# Side-chain substitutions in a minibinder against a Streptomyces zeta toxin domain-containing protein

Target sequence: MEGLLAEHEGVILGDRHKETPTWAFLTANLGRLKSAGVKTVYLESLREDSHQAEIDAYLRSGTLSDGLNHFLSEYDRINDVIGRGMTQFLPEARRQGVRVVGVDGMPARWQRGPESSHRRAATMNTYAEQAVRRDREGREDPGKYLMELGTAHGAAHRSDSGAPVSFDGQEFPAVFPGMSDLLGVPAVTYTDREHPDASGLRRIRPGERK

Starting minibinder, 65 residues: MIKKLVKRFGIAEELLYFGRQLDGDFKAVFEISFGRELTEEEKKAVDELFSKDEEEVYEELKKYE

A model of the two together, with the target as the first chain:
């Protein structure tokens, strides 16, 4: 992890929903990551347009709003990480003085039907790239970053059919760039989700899914 | 009733986010959140709501905020 942060402006850390060691890894290592130059953790798991103001207030004052607290509790329950989840991570980020910025913000859209995973990956990756770039462009010294997201978003995502997808007036190429491609930074994930640490990380492969 | 289930999440975007995480299985979202199985009536109501077009689902959920 630190070696990648020495060579890049950021690192993408992929996880799997319901089995994410990400929060335990970040909570245990955020001090080291800060010392390596990390000033911001971008979270796919948080909406830029819903909870960001409450996160900012918490990081500034330690005041945890009822709405944000409810979201963190539900997140940890739904992702089966109670006691080792986002509820533990956010206080550690405050303690270390590391920014936490949500990069989800599409209208929350549930989609079914043909190629829904591919359409979702393309739409979410497009939004998240723009959110990261907006945040960094407005800052004189943004430092380095980590970005949390589902592993399927980290590298190139292939349509199920292998062909371009047309849906509801939108076109999606057969292979959509991963966040690594879009942001120009490495994407890694865990080789051992039971013992998450920097030595247990590997590059996410093109087409890799959960 | 469906209203009680939906209001657990506070905002439509939160519920839809969790549904996305579970591949559209909103019954699972509610069962995990409430720590119990849904009744057959609740299952029917969830299926009826979330079978609608995505924009219709979003507009319906906003009514409960």
């Amino acid at each position: 992890m630190e070696g990648l942060l020495a060579e890049h402006e950021g690192v993408i850390l992929g996880d799997r929903h319901k089995e994410t060691p990400t929060w335990a890894f970040l909570t245990a290592n955020l001090g080291r990551l800060k010392s390596a130059g990390v000033k911001t953790v971008y979270l796919e798991s948080l909406r830029e347009d819903s909870h960001q103001a409450e996160i900012d207030a918490y990081l500034r004052s330690g005041t945890l709003s009822d709405g944000l607290n409810h979201f963190l509790s539900e997140y940890d329950r739904i992702n089966d990480v109670i006691g080792r989840g986002m509820t533990q991570f956010l206080p550690e980020a405050r303690r270390q003085g590391v920014r936490v910025v949500g990069v989800d913000g599409m209208p929350a859209r549930w989609q079914r039907g043909p190629e829904s995973s591919h359409r979702r990956a393309a739409t979410m990756n497009t939004y998240a790239e723009q959110a990261v770039r907006r945040d960094r462009e407005g800052r004189e010294d943004p430092g380095k970053y980590l970005m949390e997201l589902g592993t399927a978003h980290g590298a190139a995502h292939r349509s199920d059919s292998g062909a371009p997808v047309s849906f509801d007036g939108q076109e999606f190429p057969a292979v959509f760039p991963g966040m690594s491609d879009l942001l120009g930074v490495p994407a890694v994930t865990y080789t051992d989700r039971e013992h998450p640490d920097a030595s247990g990380l590997r590059r996410i492969r093109p087409g890799e899914r959960k | 009733m469906i209203k009680k289930l939906v209001k657990r999440f506070g905002i439509a975007e939160e519920l839809l986010y969790f549904g996305r995480q579970l591949d559209g299985d909103f019954k699972a979202v509610f069962e995990i959140s409430f720590g119990r199985e849904l009744t057959e009536e609740e299952k029917k109501a969830v299926d009826e709501l979330f079978s609608k077009d995505e924009e219709e689902v979003y507009e319906e959920l906003k009514k409960y905020e």

The site on this zeta toxin domain-containing protein includes a helical face carrying target F71, E74, Y75 and I78, a polar patch at R47 and H51, and a loop bearing R109, W110 and R112. All structures and outcomes here are computed by a prediction model, and none is measured experimentally. Each mutant is made from, and compared with, the parent sequence, meaning the best design so far. Substitutions are always in the binder.

## The helical face and its surroundings

Q: What follows from E14->D + I32->L, in binder helices 2 and 3?

A: Predicted binding is improved, and this becomes the parent sequence. The shorter D14 keeps its packing against target F71 and adds a hydrogen bond to target H51. L32 still meets target I78 but leaves target R77. The new bond may explain the gain, though neither substitution is tested alone.

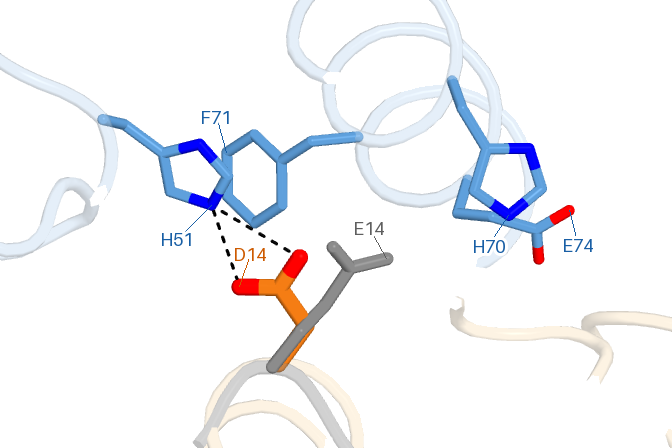
E14->D near target H51 and F71, with the old side chain gray, the new one orange and target residues blue. Here and below, any dashes link polar atoms that lie close in one sampled model; a bond that most other predictions lack is treated as absent in the text.

Q: How does Q21->S + V29->I, in the same two helices, fare?

A: It is far less likely to bind, by the model, which finds no reliable placement for it. In the parent sequence, Q21 rests against target H17 and hydrogen-bonds to target N79, while V29 only grazes target I78. Serine may be too short, or isoleucine too bulky.

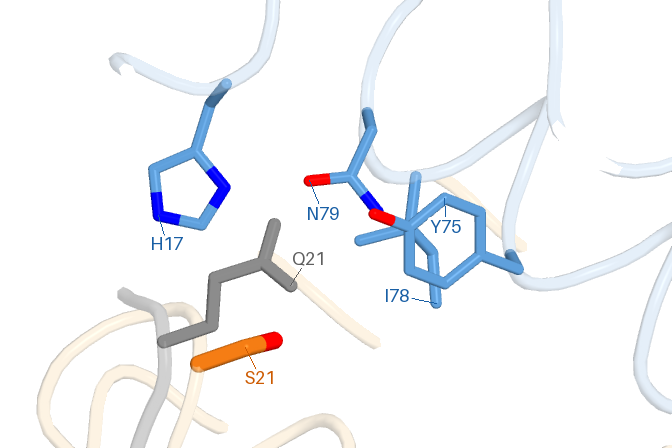
Q21->S beside target H17, Y75, I78 and N79.

Q: What does F18->A do in helix 2?

A: Predicted binding is much weaker, with no dependable bound arrangement. Binder F18 lies against target F71, E74, Y75 and I78, a largely hydrophobic surface that a methyl group presumably cannot cover.

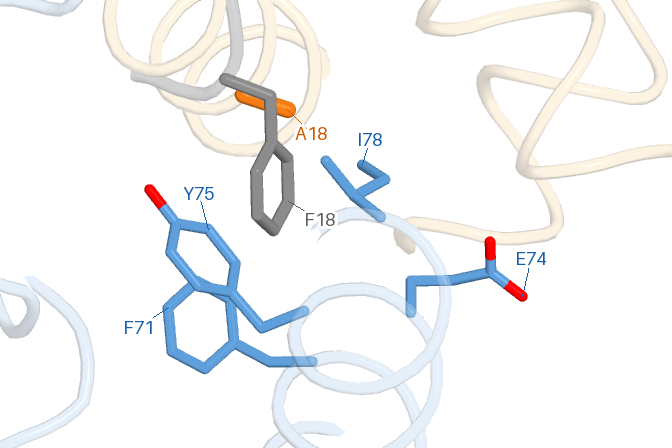
F18->A among target F71, E74, Y75 and I78.

Q: What about F18->Y?

A: This also ranks far lower, and the model cannot dock it convincingly. Tyrosine keeps the ring, so the likely problem is its hydroxyl, which needs room and, if buried, a hydrogen-bond partner.

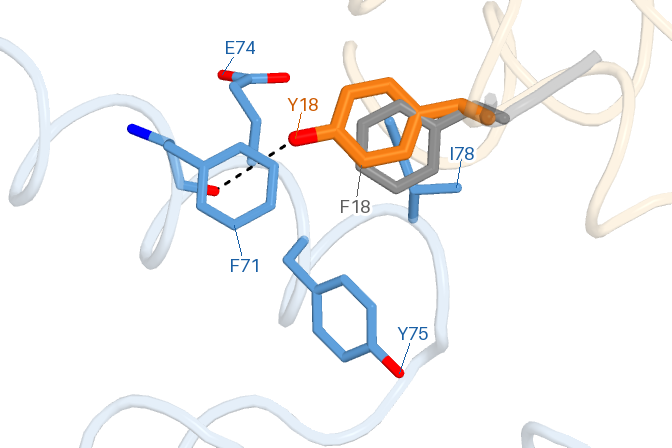
F18->Y among target F71, E74, Y75 and I78.

Q: And F18->N?

A: The predicted loss is again large, and the binding geometry uncertain. A small polar amide is probably a poor match for the surface that phenylalanine covers. The parent sequence keeps F18.

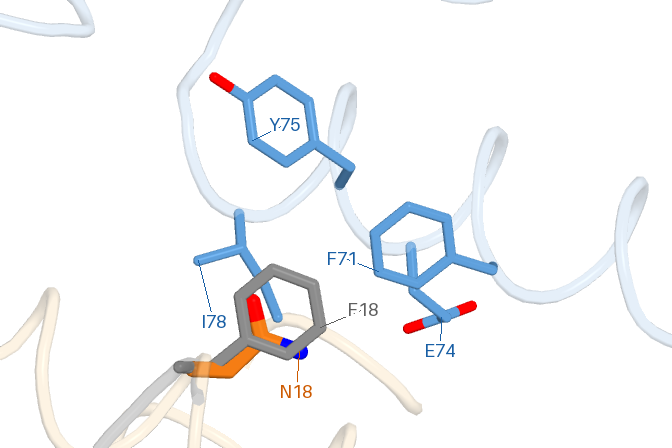
F18->N among target F71, E74, Y75 and I78.

Q: How does F34->L, in helix 3, compare?

A: It ranks higher and is carried forward. Neither side chain touches the target consistently, so contacts do not explain the gain. Leucine might suit the binder's own packing better.

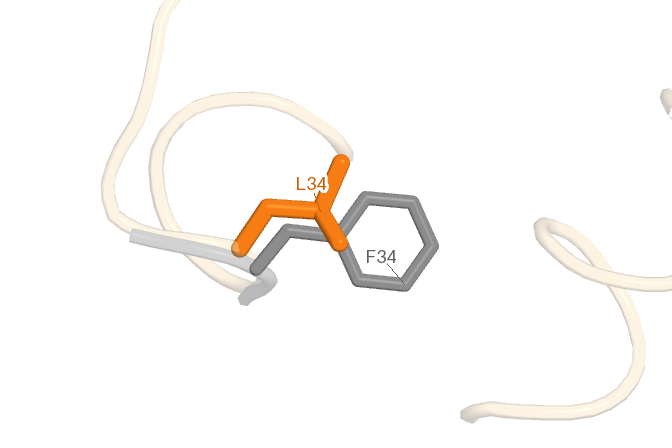
F34->L, with no target residue near enough to draw.

## Across the helical face, polar patch and W110 loop

Q: What happens with F18->W + E54->N, in helices 2 and 5?

A: Predicted binding is greatly reduced. W18 retains target F71, Y75 and I78 but loses E74. Binder F9, E13 and Y17 also lose their packing against target I78, R47 and Y75, respectively. New interactions, including a hydrogen bond from N54 to the backbone of target W110, do not compensate. The bulky indole may displace its neighbours, but its effect cannot be separated from that of N54.

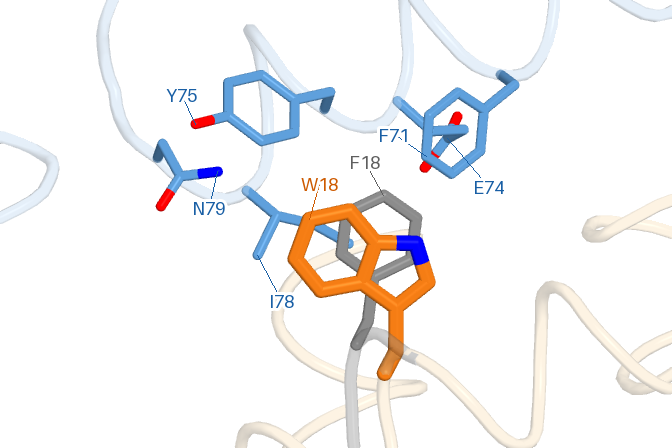
F18->W among target F71, E74, Y75, I78 and N79.

Q: Where does E13->L + Q21->T, both in helix 2, rank?

A: It ranks lower. L13 lies against target R47 as glutamate does, but T21 hardly reaches target H17 and N79, and the hydrogen bond to N79 disappears. Binder Y17 also loses target F71, and binder V57 loses target W110. Both mutants that shorten Q21 fare worse, suggesting that its reach matters, although each carries a second substitution.

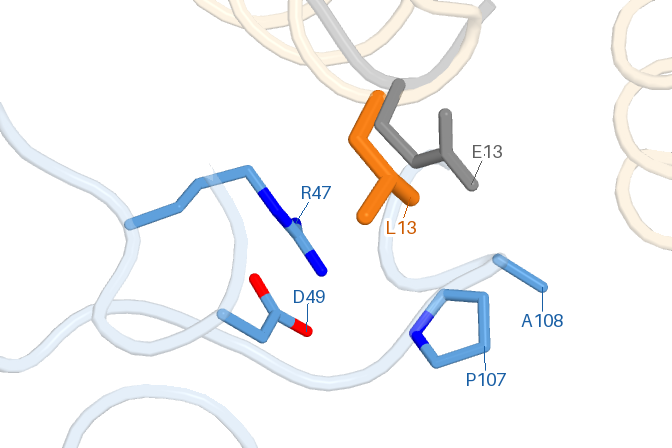
E13->L near target R47, D49, P107 and A108.

Q: What is the effect of E54->P, early in helix 5?

A: Predicted binding is stronger, and P54 joins the parent sequence. Like glutamate, proline sits against target W110. Elsewhere, target R47 gains a salt bridge with binder D14 and a backbone hydrogen bond with binder E13. Proline is often tolerated in a helix's first turn, and its rigid, nonpolar ring plausibly suits the tryptophan.

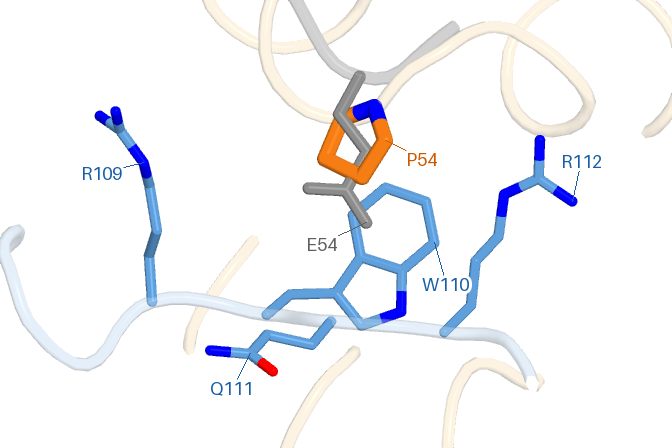
E54->P beside target R109, W110, Q111 and R112.

Q: How does the model judge L32->D + E55->H, in helices 3 and 5?

A: It gives a large predicted loss. D32 still touches target I78 and adds a backbone hydrogen bond with target R77, but puts a charge beside a hydrophobic side chain. H55 gives up glutamate's marginal contact with positively charged target R109. Either substitution could be responsible.

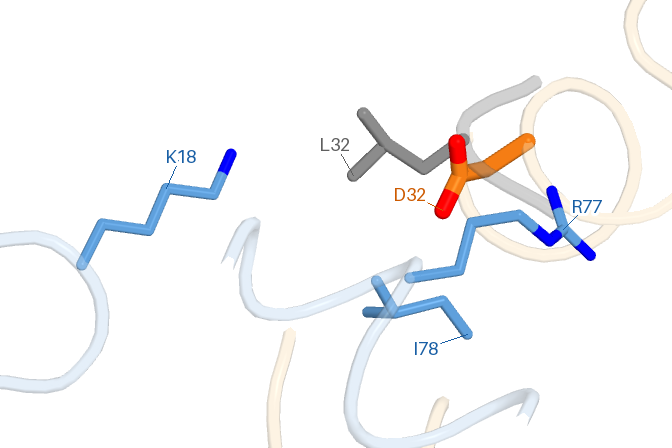
L32->D near target K18, R77 and I78.

Q: What results from D14->E + V29->L, in helices 2 and 3?

A: The mutant ranks far lower. E14 keeps the hydrogen bond to target H51 but loses the salt bridge with target R47 and the packing against target F71. L29 makes fuller contact with target I78, while binder Q21 loses its bond to target N79. The longer acid may fit poorly, or leucine may shift the helices.

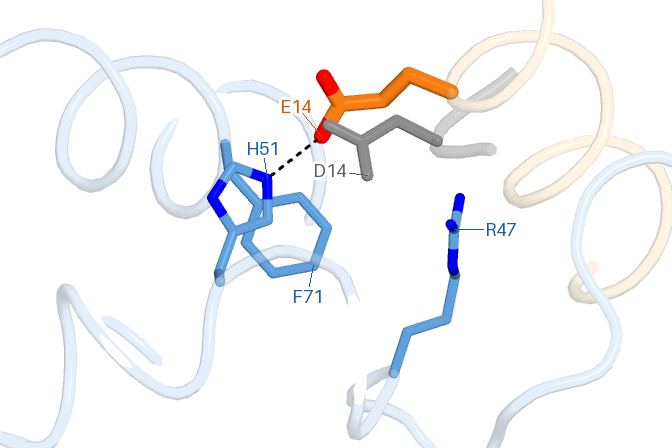
D14->E beside target R47, H51 and F71.

## Charged residues around the site

Q: What does K52->Q + E55->D do, in helix 5 and the loop before it?

A: It brings a predicted gain, and both substitutions are kept. Q52 preserves the backbone hydrogen bond with target R112, and D55 forms a salt bridge with target R109, which glutamate only brushes. Binder D23 also gains a salt bridge with target K210. Better charge pairing and the removal of a lysine near target arginines could both contribute.

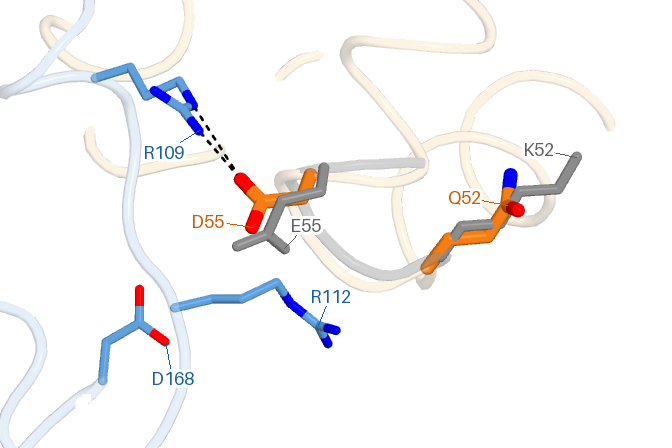
K52->Q + E55->D near target R109, R112 and D168.

Q: How does R8->K, in helix 1, fare?

A: Predicted binding is weaker, so R8 stays. Both residues make a backbone hydrogen bond with target H70 and sit near the like charge of target R77. Lysine even adds a salt bridge with target E74, so the contacts leave this loss unexplained.

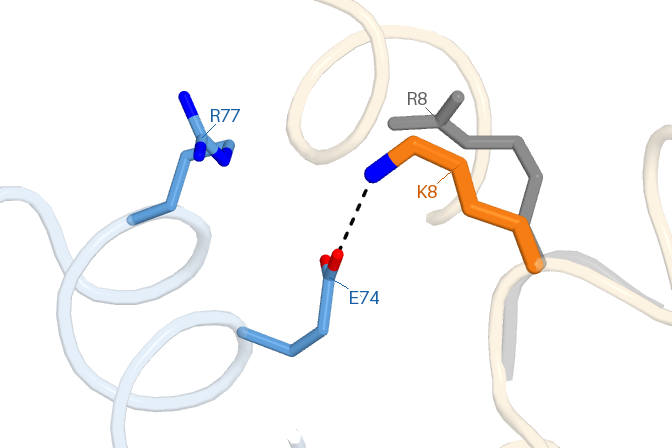
R8->K beside target E74 and R77.

Q: What follows from D14->N, in helix 2?

A: Predicted binding is much reduced. N14 still hydrogen-bonds to target H51 and meets target F71, but loses the salt bridge with target R47 and the packing against H51. Binder R20 also loses its contacts with target A108 and W110. Since asparagine is about the size of aspartate, the missing charge is the likely cause.

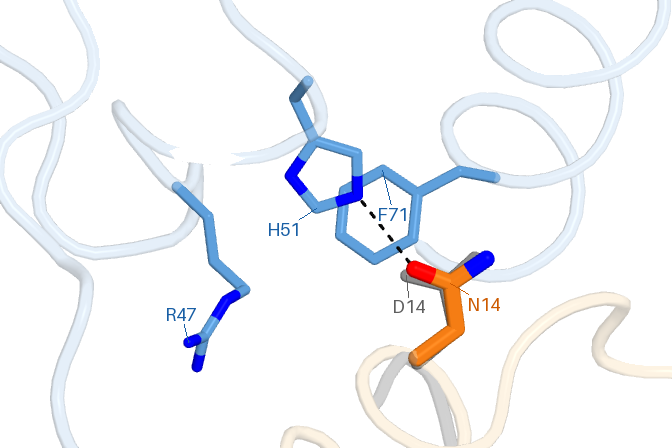
D14->N beside target R47, H51 and F71.

Q: What happens with F26->V + S51->Y, in helices 3 and 4?

A: By the model, this mutant is far less likely to bind, and no trustworthy complex emerges. In the parent sequence, F26 presses against target W110 and S51 makes a backbone hydrogen bond with target R112. Valine may leave the tryptophan poorly covered, or tyrosine may crowd the loop.

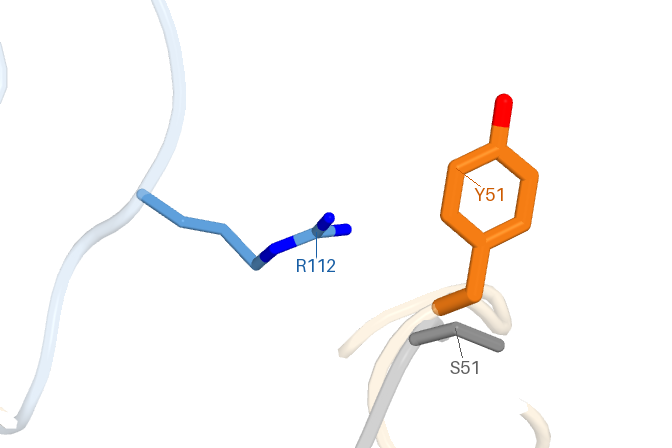
S51->Y near target R112, with the mutant laid onto the pose of the parent sequence.

## The whole interface

The best design carries E14->D + I32->L + F34->L + K52->Q + E54->P + E55->D. It ranks far higher than the start, and its interface is predicted with confidence.

Final sequence: MIKKLVKRFGIAEDLLYFGRQLDGDFKAVFELSLGRELTEEEKKAVDELFSQDPDEVYEELKKYE

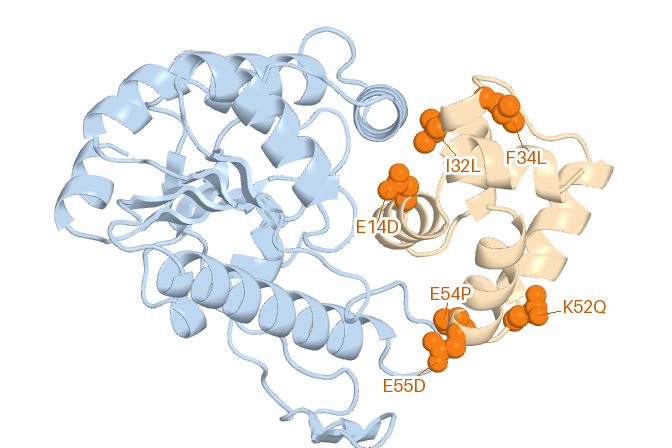
The final complex, with the target pale blue, the binder pale orange and side chains that differ from the start as orange spheres.

The predictions favor phenylalanine at binder position 18 against the target's helical face, flanked by F9, Y17 and L32. At position 14 they favor a short acid that engages both target R47 and H51. Less certainly, they favor glutamine at 21, reaching target N79. Binder R20 and D23 pair with target D104 and R120, respectively, but are never varied.

Around target W110, the favored binder surface is nonpolar, with P54 alongside F26, F50 and V57, while D55 nearby pairs with target R109. Leucine at 34 and arginine at 8 are also preferred, for reasons the contacts do not reveal.

The predictions argue against a small or more polar residue at 18 and against neutralizing D14. Evidence from paired substitutions also cautions against enlarging 14, 18, 29 or 51, shortening 21 or 26, placing a charge at 32, and removing the acid at 55.